Stepwise mutation of a nanobody against a Vibrio DUF2850 domain-containing protein

The target is a DUF2850 domain-containing protein from Vibrio: MVHKSSALRSSRSRFLFVIPLAIVCVFGYFHQQSVDPRKVYGVWVEVDAPPYQSDTLELSSSGVVINNRLVSTSFEFDGKQVTIITGEGATVYVVTGPFDSPRLKRIVPVSPIKQFAKIMM

The starting nanobody, numbered sequentially along the chain: QVQLVETGGGSVQAGDSLTLSCAASERSVFDRAVGWYRQVPGKEREPVAALFVILGSPNYADSVEGRFTISRDNAKNTMYLRMSSLKPEDTAVYYCAAAGKTPGGTYGKYWGQGTQVTVSS

All structures and binding effects described here are computed predictions, not measurements.

The first step was T106R/G108S in the nanobody's CDR3. Thr106 had a hydrogen bond to the target's Ser54, and Gly108 only grazed its Ile119. Predicted binding was improved, and both mutations were kept. Arg106 retained the Ser54 bond, lay against the target's Val45 and Pro51, and hydrogen-bonded to the backbone of Glu46 and Ala49. Ser108 still just brushed Ile119, and the nanobody's Ala99 lost contact with target Met120. Arginine's reach and hydrogen-bond donors plausibly suit this loop, although the mutations were not tested separately.

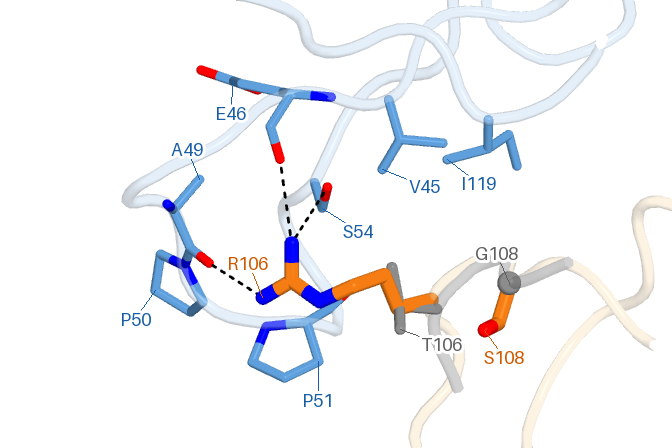
T106R/G108S near target Val45, Glu46, Ala49, Pro51, Ser54 and Ile119, with old side chains gray, new ones orange and target residues blue. The close-ups each come from a single predicted structure, whose polar contacts are dashed; a bond that most other predictions lack is treated as absent in the text.

Next came L55N/N59T in CDR2. Leu55 rested against the target's Ser62, Val65 and Leu70, and Asn59 against its Tyr41. The variant ranked far worse than the best design so far and could not be placed reliably on the target. Putting a polar amide beside greasy side chains may have hurt, but so may the threonine.

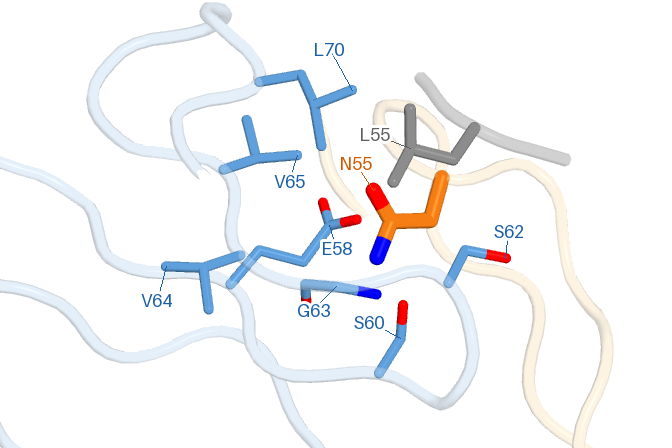
L55N overlaid on the earlier pose, near target Ser62, Val65 and Leu70.

F52P/A98H changed Phe52 in CDR2, which covered the target's Tyr41, Gly42, Val43, Glu58, Ser60 and Met121, and Ala98 in CDR3, at the edge of target Met120. This was a much poorer predicted binder, with no dependable binding mode. Proline removes a broad aromatic face and restricts the backbone, which seems a likely cause, though the bulkier histidine could also have contributed.

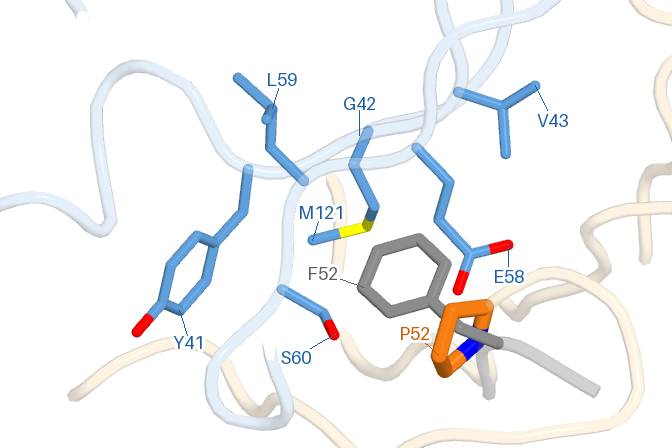
F52P overlaid on the earlier pose, near target Tyr41, Gly42, Val43, Glu58, Ser60 and Met121.

In A33N/Y107Q, CDR1's Ala33 had been touching the target's Met120, and CDR3's Tyr107 its Thr56. The modelled interface deteriorated severely, leaving the orientation uncertain. Both mutations replaced a contacting residue with a polar amide, so crowding at 33 and loss of the ring at 107 were both possible explanations.

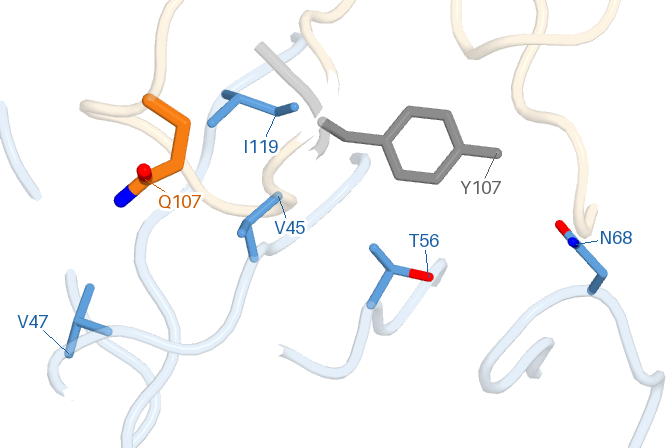
Y107Q overlaid on the earlier pose, near target Val45, Thr56 and Ile119.

G35V/S108E altered two marginal contacts, CDR1's Gly35 with target Met120 and CDR3's Ser108 with target Ile119. Predicted binding was greatly reduced, and no trustworthy complex emerged. A residue that makes little contact may still have little room around it. Valine added branching and glutamate added charge, each beside a hydrophobic target residue, and either might have been responsible.

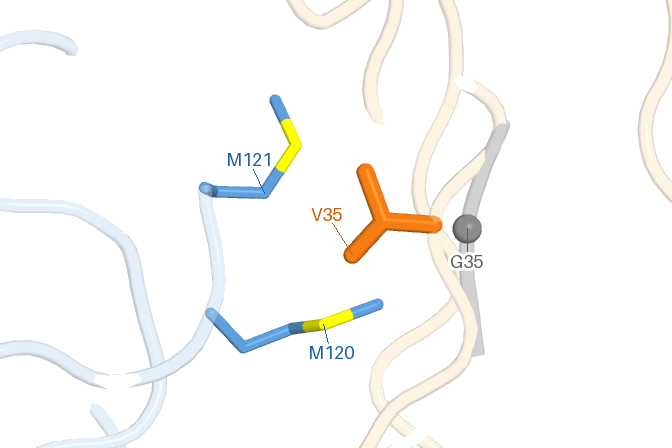
G35V overlaid on the earlier pose, near target Met120 and Met121.

The following step, N59W, replaced just the CDR2 asparagine that leaned on the target's Tyr41. It ranked far worse, without a convincing placement on the target. The large fused ring of tryptophan may not have fitted the available space, but there were no reliable contacts to confirm that.

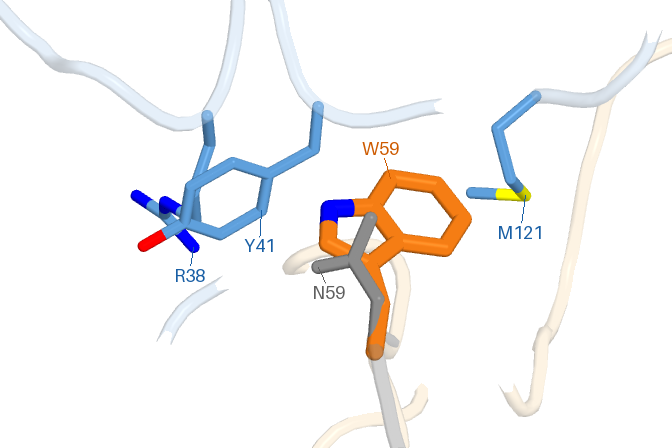
N59W overlaid on the earlier pose, near target Arg38, Tyr41 and Met121.

K109L replaced a CDR3 lysine that lay along the target's Ile119 and Met120 and hydrogen-bonded to the Ile119 backbone. The result was a poorer predicted binder. Leu109 kept the nonpolar contacts but could not make the bond. Elsewhere, the nanobody's Arg32 lost target Val43 and Thr56, and its Ala33 lost Met120, while its Ala50, Leu55 and Tyr107 picked up Met120, Gly63 and Val45, respectively. Lysine apparently did two jobs, packing with its carbon chain and anchoring the loop with its amine.

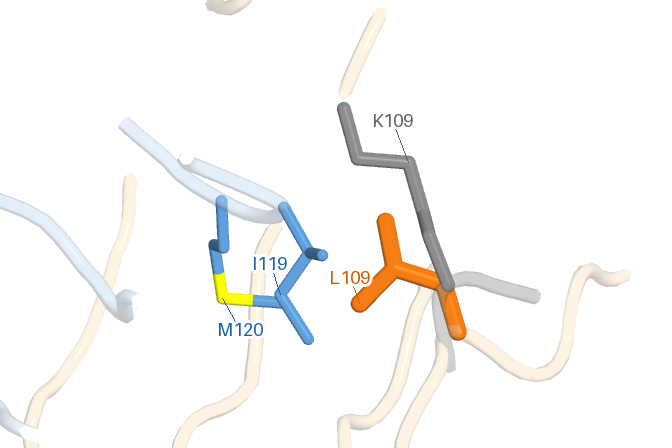
K109L beside target Ile119 and Met120.

A50L/R106K combined a change at CDR2's Ala50, lightly touching target Met121, with one at Arg106, which engaged the target's Val45, Glu46, Ala49, Pro51 and Ser54. The modelled interface deteriorated sharply, and the binding mode became unclear. Lysine keeps the charge but lacks arginine's flat, spread-out set of donors. That could have mattered, as could leucine crowding Met121.

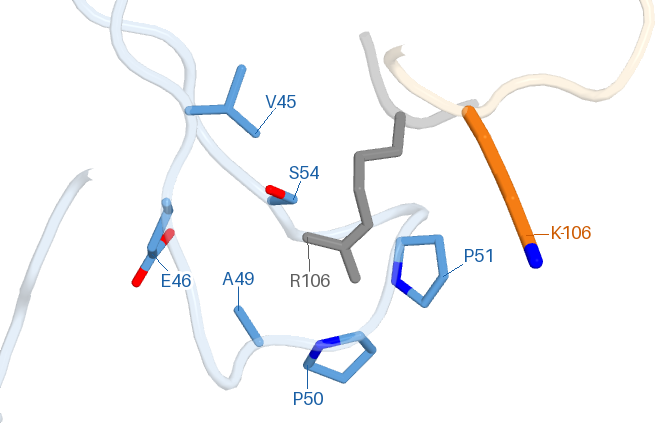
R106K overlaid on the earlier pose, near target Val45, Glu46, Ala49, Pro51 and Ser54.

L55A shortened the CDR2 leucine that contacted the target's Ser62, Val65 and Leu70. Predicted binding was heavily reduced. Ala55 made a backbone hydrogen bond to target Ser62, but the side-chain packing was gone, along with the bond from the nanobody's Ser57 to Ser62. In this design, the loop seemed to depend on those contacts.

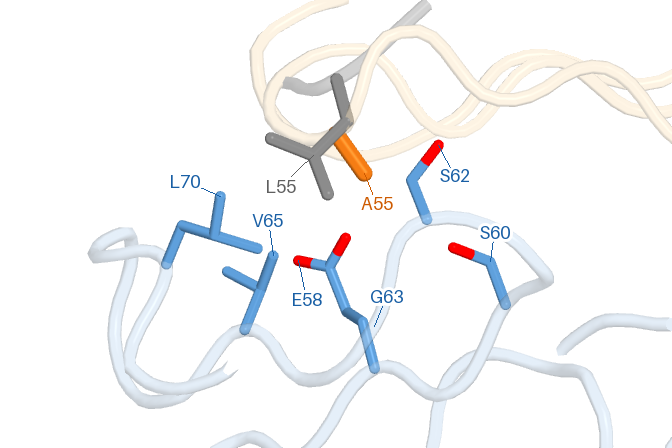
L55A near target Ser62, Val65 and Leu70.

A33Q then lengthened the CDR1 alanine resting on the target's Met120. This variant ranked far worse and gave no credible complex. With no second mutation involved, it suggested that position 33 had little room for a long polar side chain, consistent with the earlier pair containing asparagine there.

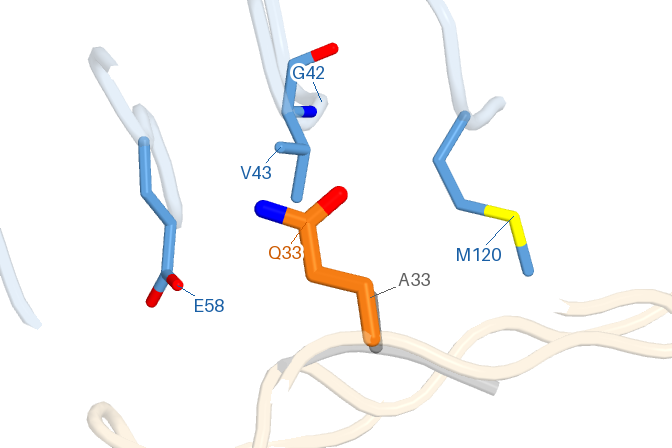
A33Q overlaid on the earlier pose, near target Val43, Glu58 and Met120.

N59Y returned to the CDR2 asparagine next to the target's Tyr41. It was a better predicted binder and became the best design so far. Tyr59 contacted the target's Arg38 and Met121 as well as Tyr41, although the nanobody's Ala33 eased off Met120 and its framework Pro47 off Met121. A single ring with a polar tip probably suited this mix of charged and nonpolar neighbors, where tryptophan may have been too large or wrongly shaped.

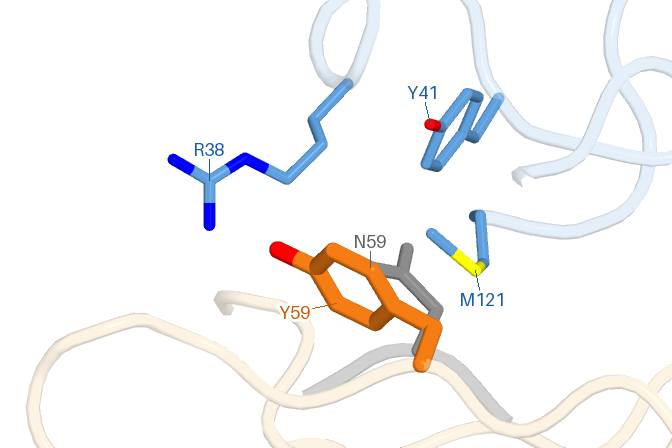
N59Y among target Arg38, Tyr41 and Met121.

With Tyr59 in place, A33F/S108I changed CDR1's Ala33, now only skimming the target's Val43 and Met120, and CDR3's Ser108, still at the fringe of Ile119. Predicted binding was drastically reduced, with no well-defined placement. Overcrowding at 33 would fit the other substitutions there, but the isoleucine could not be ruled out.

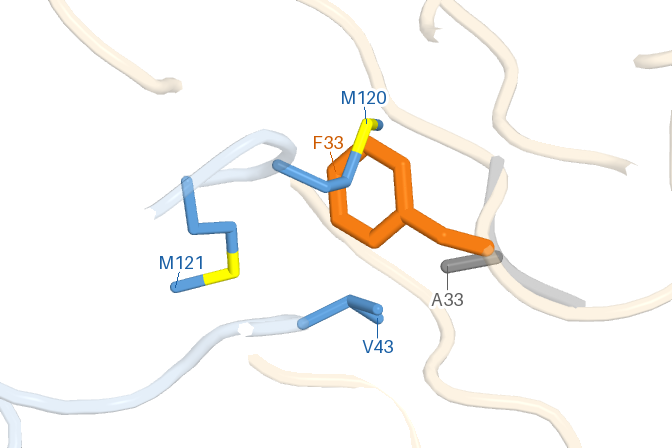
A33F overlaid on the earlier pose, near target Val43, Met120 and Met121.

L55A/P58T paired two CDR2 mutations. Leu55 still lay against the target's Ser62, Val65 and Leu70, while Pro58 scarcely reached its Ser61. The modelled interface improved, and both were carried forward. Ala55 made only faint contacts with target Glu58, Ser60, Ser62 and Val65, and Thr58 stayed marginal. The nanobody's Ser57 lost its bond to Ser62, and its Arg32 and Tyr107 lost a hydrogen bond and a packing contact, respectively, with target Thr56. These contacts did not explain the gain. Since L55A alone had fared badly, context evidently mattered: removing the proline may have let the loop settle differently, or Tyr59 may have made the leucine dispensable.

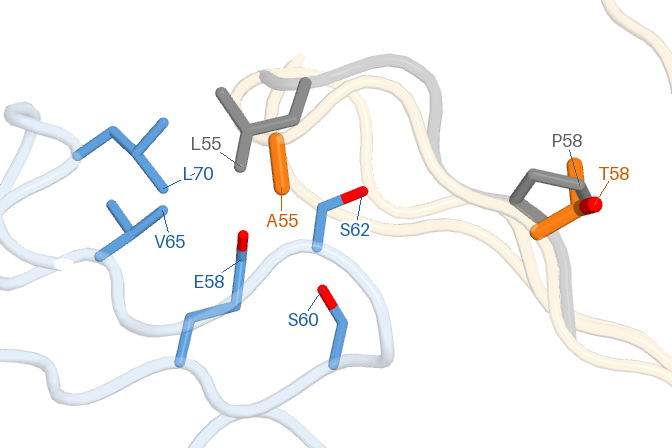
L55A/P58T near target Glu58, Ser60, Ser62, Val65 and Leu70.

R106L/K109F replaced two basic CDR3 residues. Arg106 bonded to target Ser54 and the backbone of Glu46 and Ala49, and Lys109 to the backbone of Ile119, each also making nonpolar contacts. The variant was a far poorer predicted binder whose position could not be pinned down. Neither new side chain can donate those hydrogen bonds, which probably cost the loop its anchors, though the damage could not be divided between them.

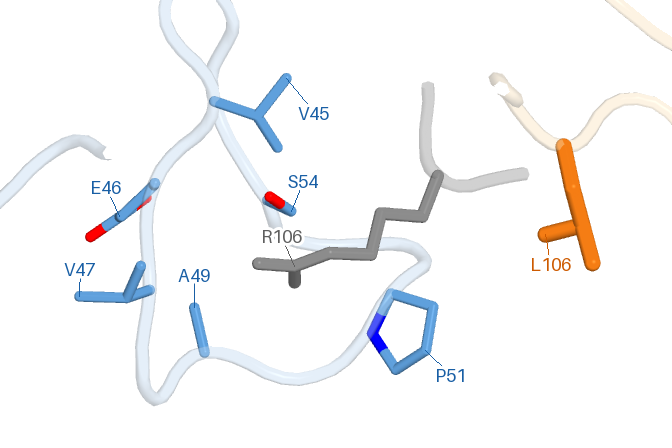
R106L overlaid on the earlier pose, near target Val45, Glu46, Ala49, Pro51 and Ser54.

S108T added a methyl group to the CDR3 serine bordering the target's Ile119. Predicted binding was essentially unchanged, so serine stayed. Thr108 remained peripheral, while the nanobody's Arg32 and Tyr107 regained their interactions with target Thr56 to no clear benefit. Either small hydroxyl side chain appeared acceptable here.

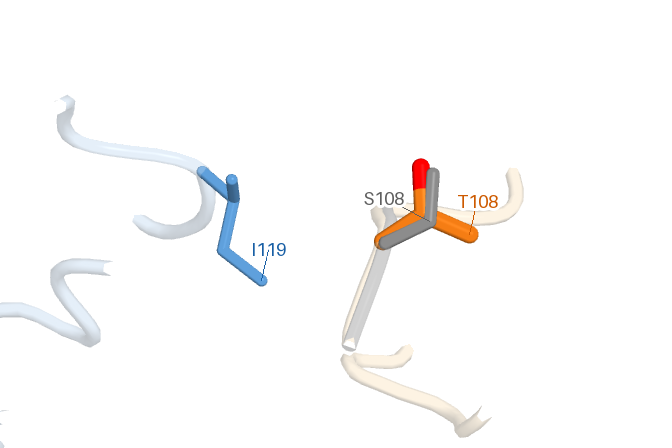
S108T beside target Ile119.

S57L replaced the CDR2 serine that hydrogen-bonded to the target's Ser60. It ranked much worse, and the complex could no longer be modelled with confidence. Leucine has no hydroxyl, and its greasy bulk was probably a poor match for the target's polar loop of Ser60, Ser61 and Ser62.

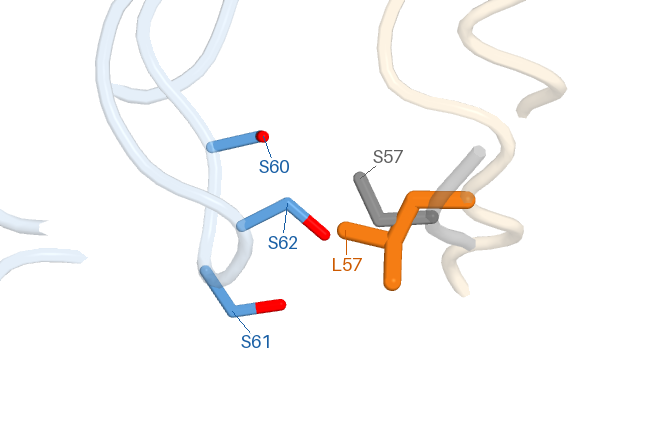
S57L overlaid on the earlier pose, near target Ser60, Ser61 and Ser62.

R32K/F52Y made conservative swaps in CDR1 and CDR2. By now, Arg32 touched the target's Thr56, formed a salt bridge with Glu58 and bonded to the Asn67 backbone, while Phe52 covered target Gly42, Glu58, Ser60 and Met121. The variant ranked about the same and was not adopted. Lys32 gave up the Glu58 and Asn67 interactions for hydrogen bonds to target Thr56 and Asn68. Tyr52 preserved the ring's contacts and added a bond to the Met121 backbone. The nanobody's Pro47 and Ser57 gained contacts with target Met121 and Ser62, and its Ala99 replaced Ala97 against Met120. Gains and losses may simply have balanced.

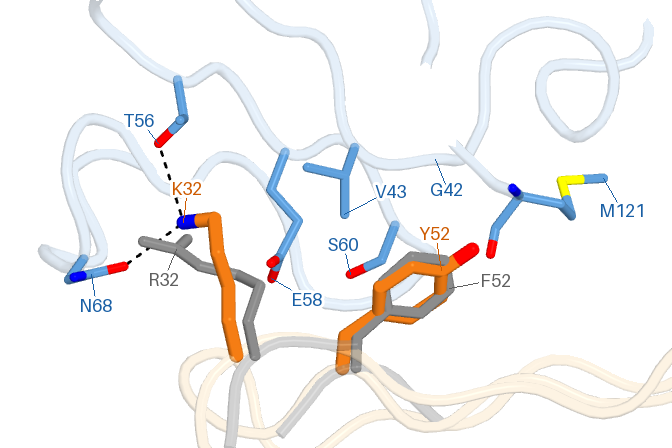
R32K/F52Y near target Gly42, Thr56, Glu58, Ser60, Asn68 and Met121.

The best design overall carried L55A/P58T/N59Y/T106R/G108S. It ranked far better than the starting nanobody and had a confidently predicted interface.

Its sequence was: QVQLVETGGGSVQAGDSLTLSCAASERSVFDRAVGWYRQVPGKEREPVAALFVIAGSTYYADSVEGRFTISRDNAKNTMYLRMSSLKPEDTAVYYCAAAGKTPGGRYSKYWGQGTQVTVSS

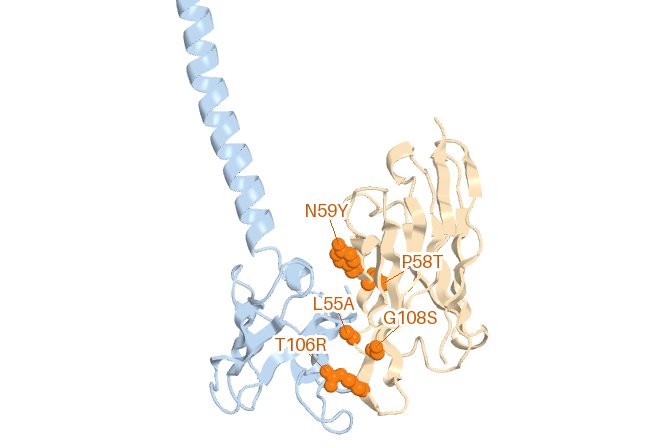
The whole final complex, with the target pale blue, the nanobody pale orange and side chains differing from the start as orange spheres.

For this target, the predictions favored a CDR3 that combined packing with hydrogen bonds to the target's backbone: arginine at 106 for the Val45 to Ser54 stretch, and lysine at 109 for Ile119 and Met120. In CDR2, they favored an aromatic ring at 52 over target Gly42 and Met121, serine at 57 for Ser60, and tyrosine at 59 among Arg38, Tyr41 and Met121. A basic residue at 32 faced the target's Thr56 region. The nanobody's Tyr37 against Met121, Ile54 against Val65 and Asn68, and Asp62 salt-bridged to Arg38 also supported the modelled interface, but were never varied.

The predictions argued against glutamine at nanobody position 33, leucine at 57 or 109, and tryptophan at 59. Keeping 33, 35, 50 and 98 small, and 108 as serine or threonine, looked safest, although that evidence came mostly from paired mutations. Alanine at 55 was favored only alongside Thr58 and Tyr59, so it should not be expected to help on its own.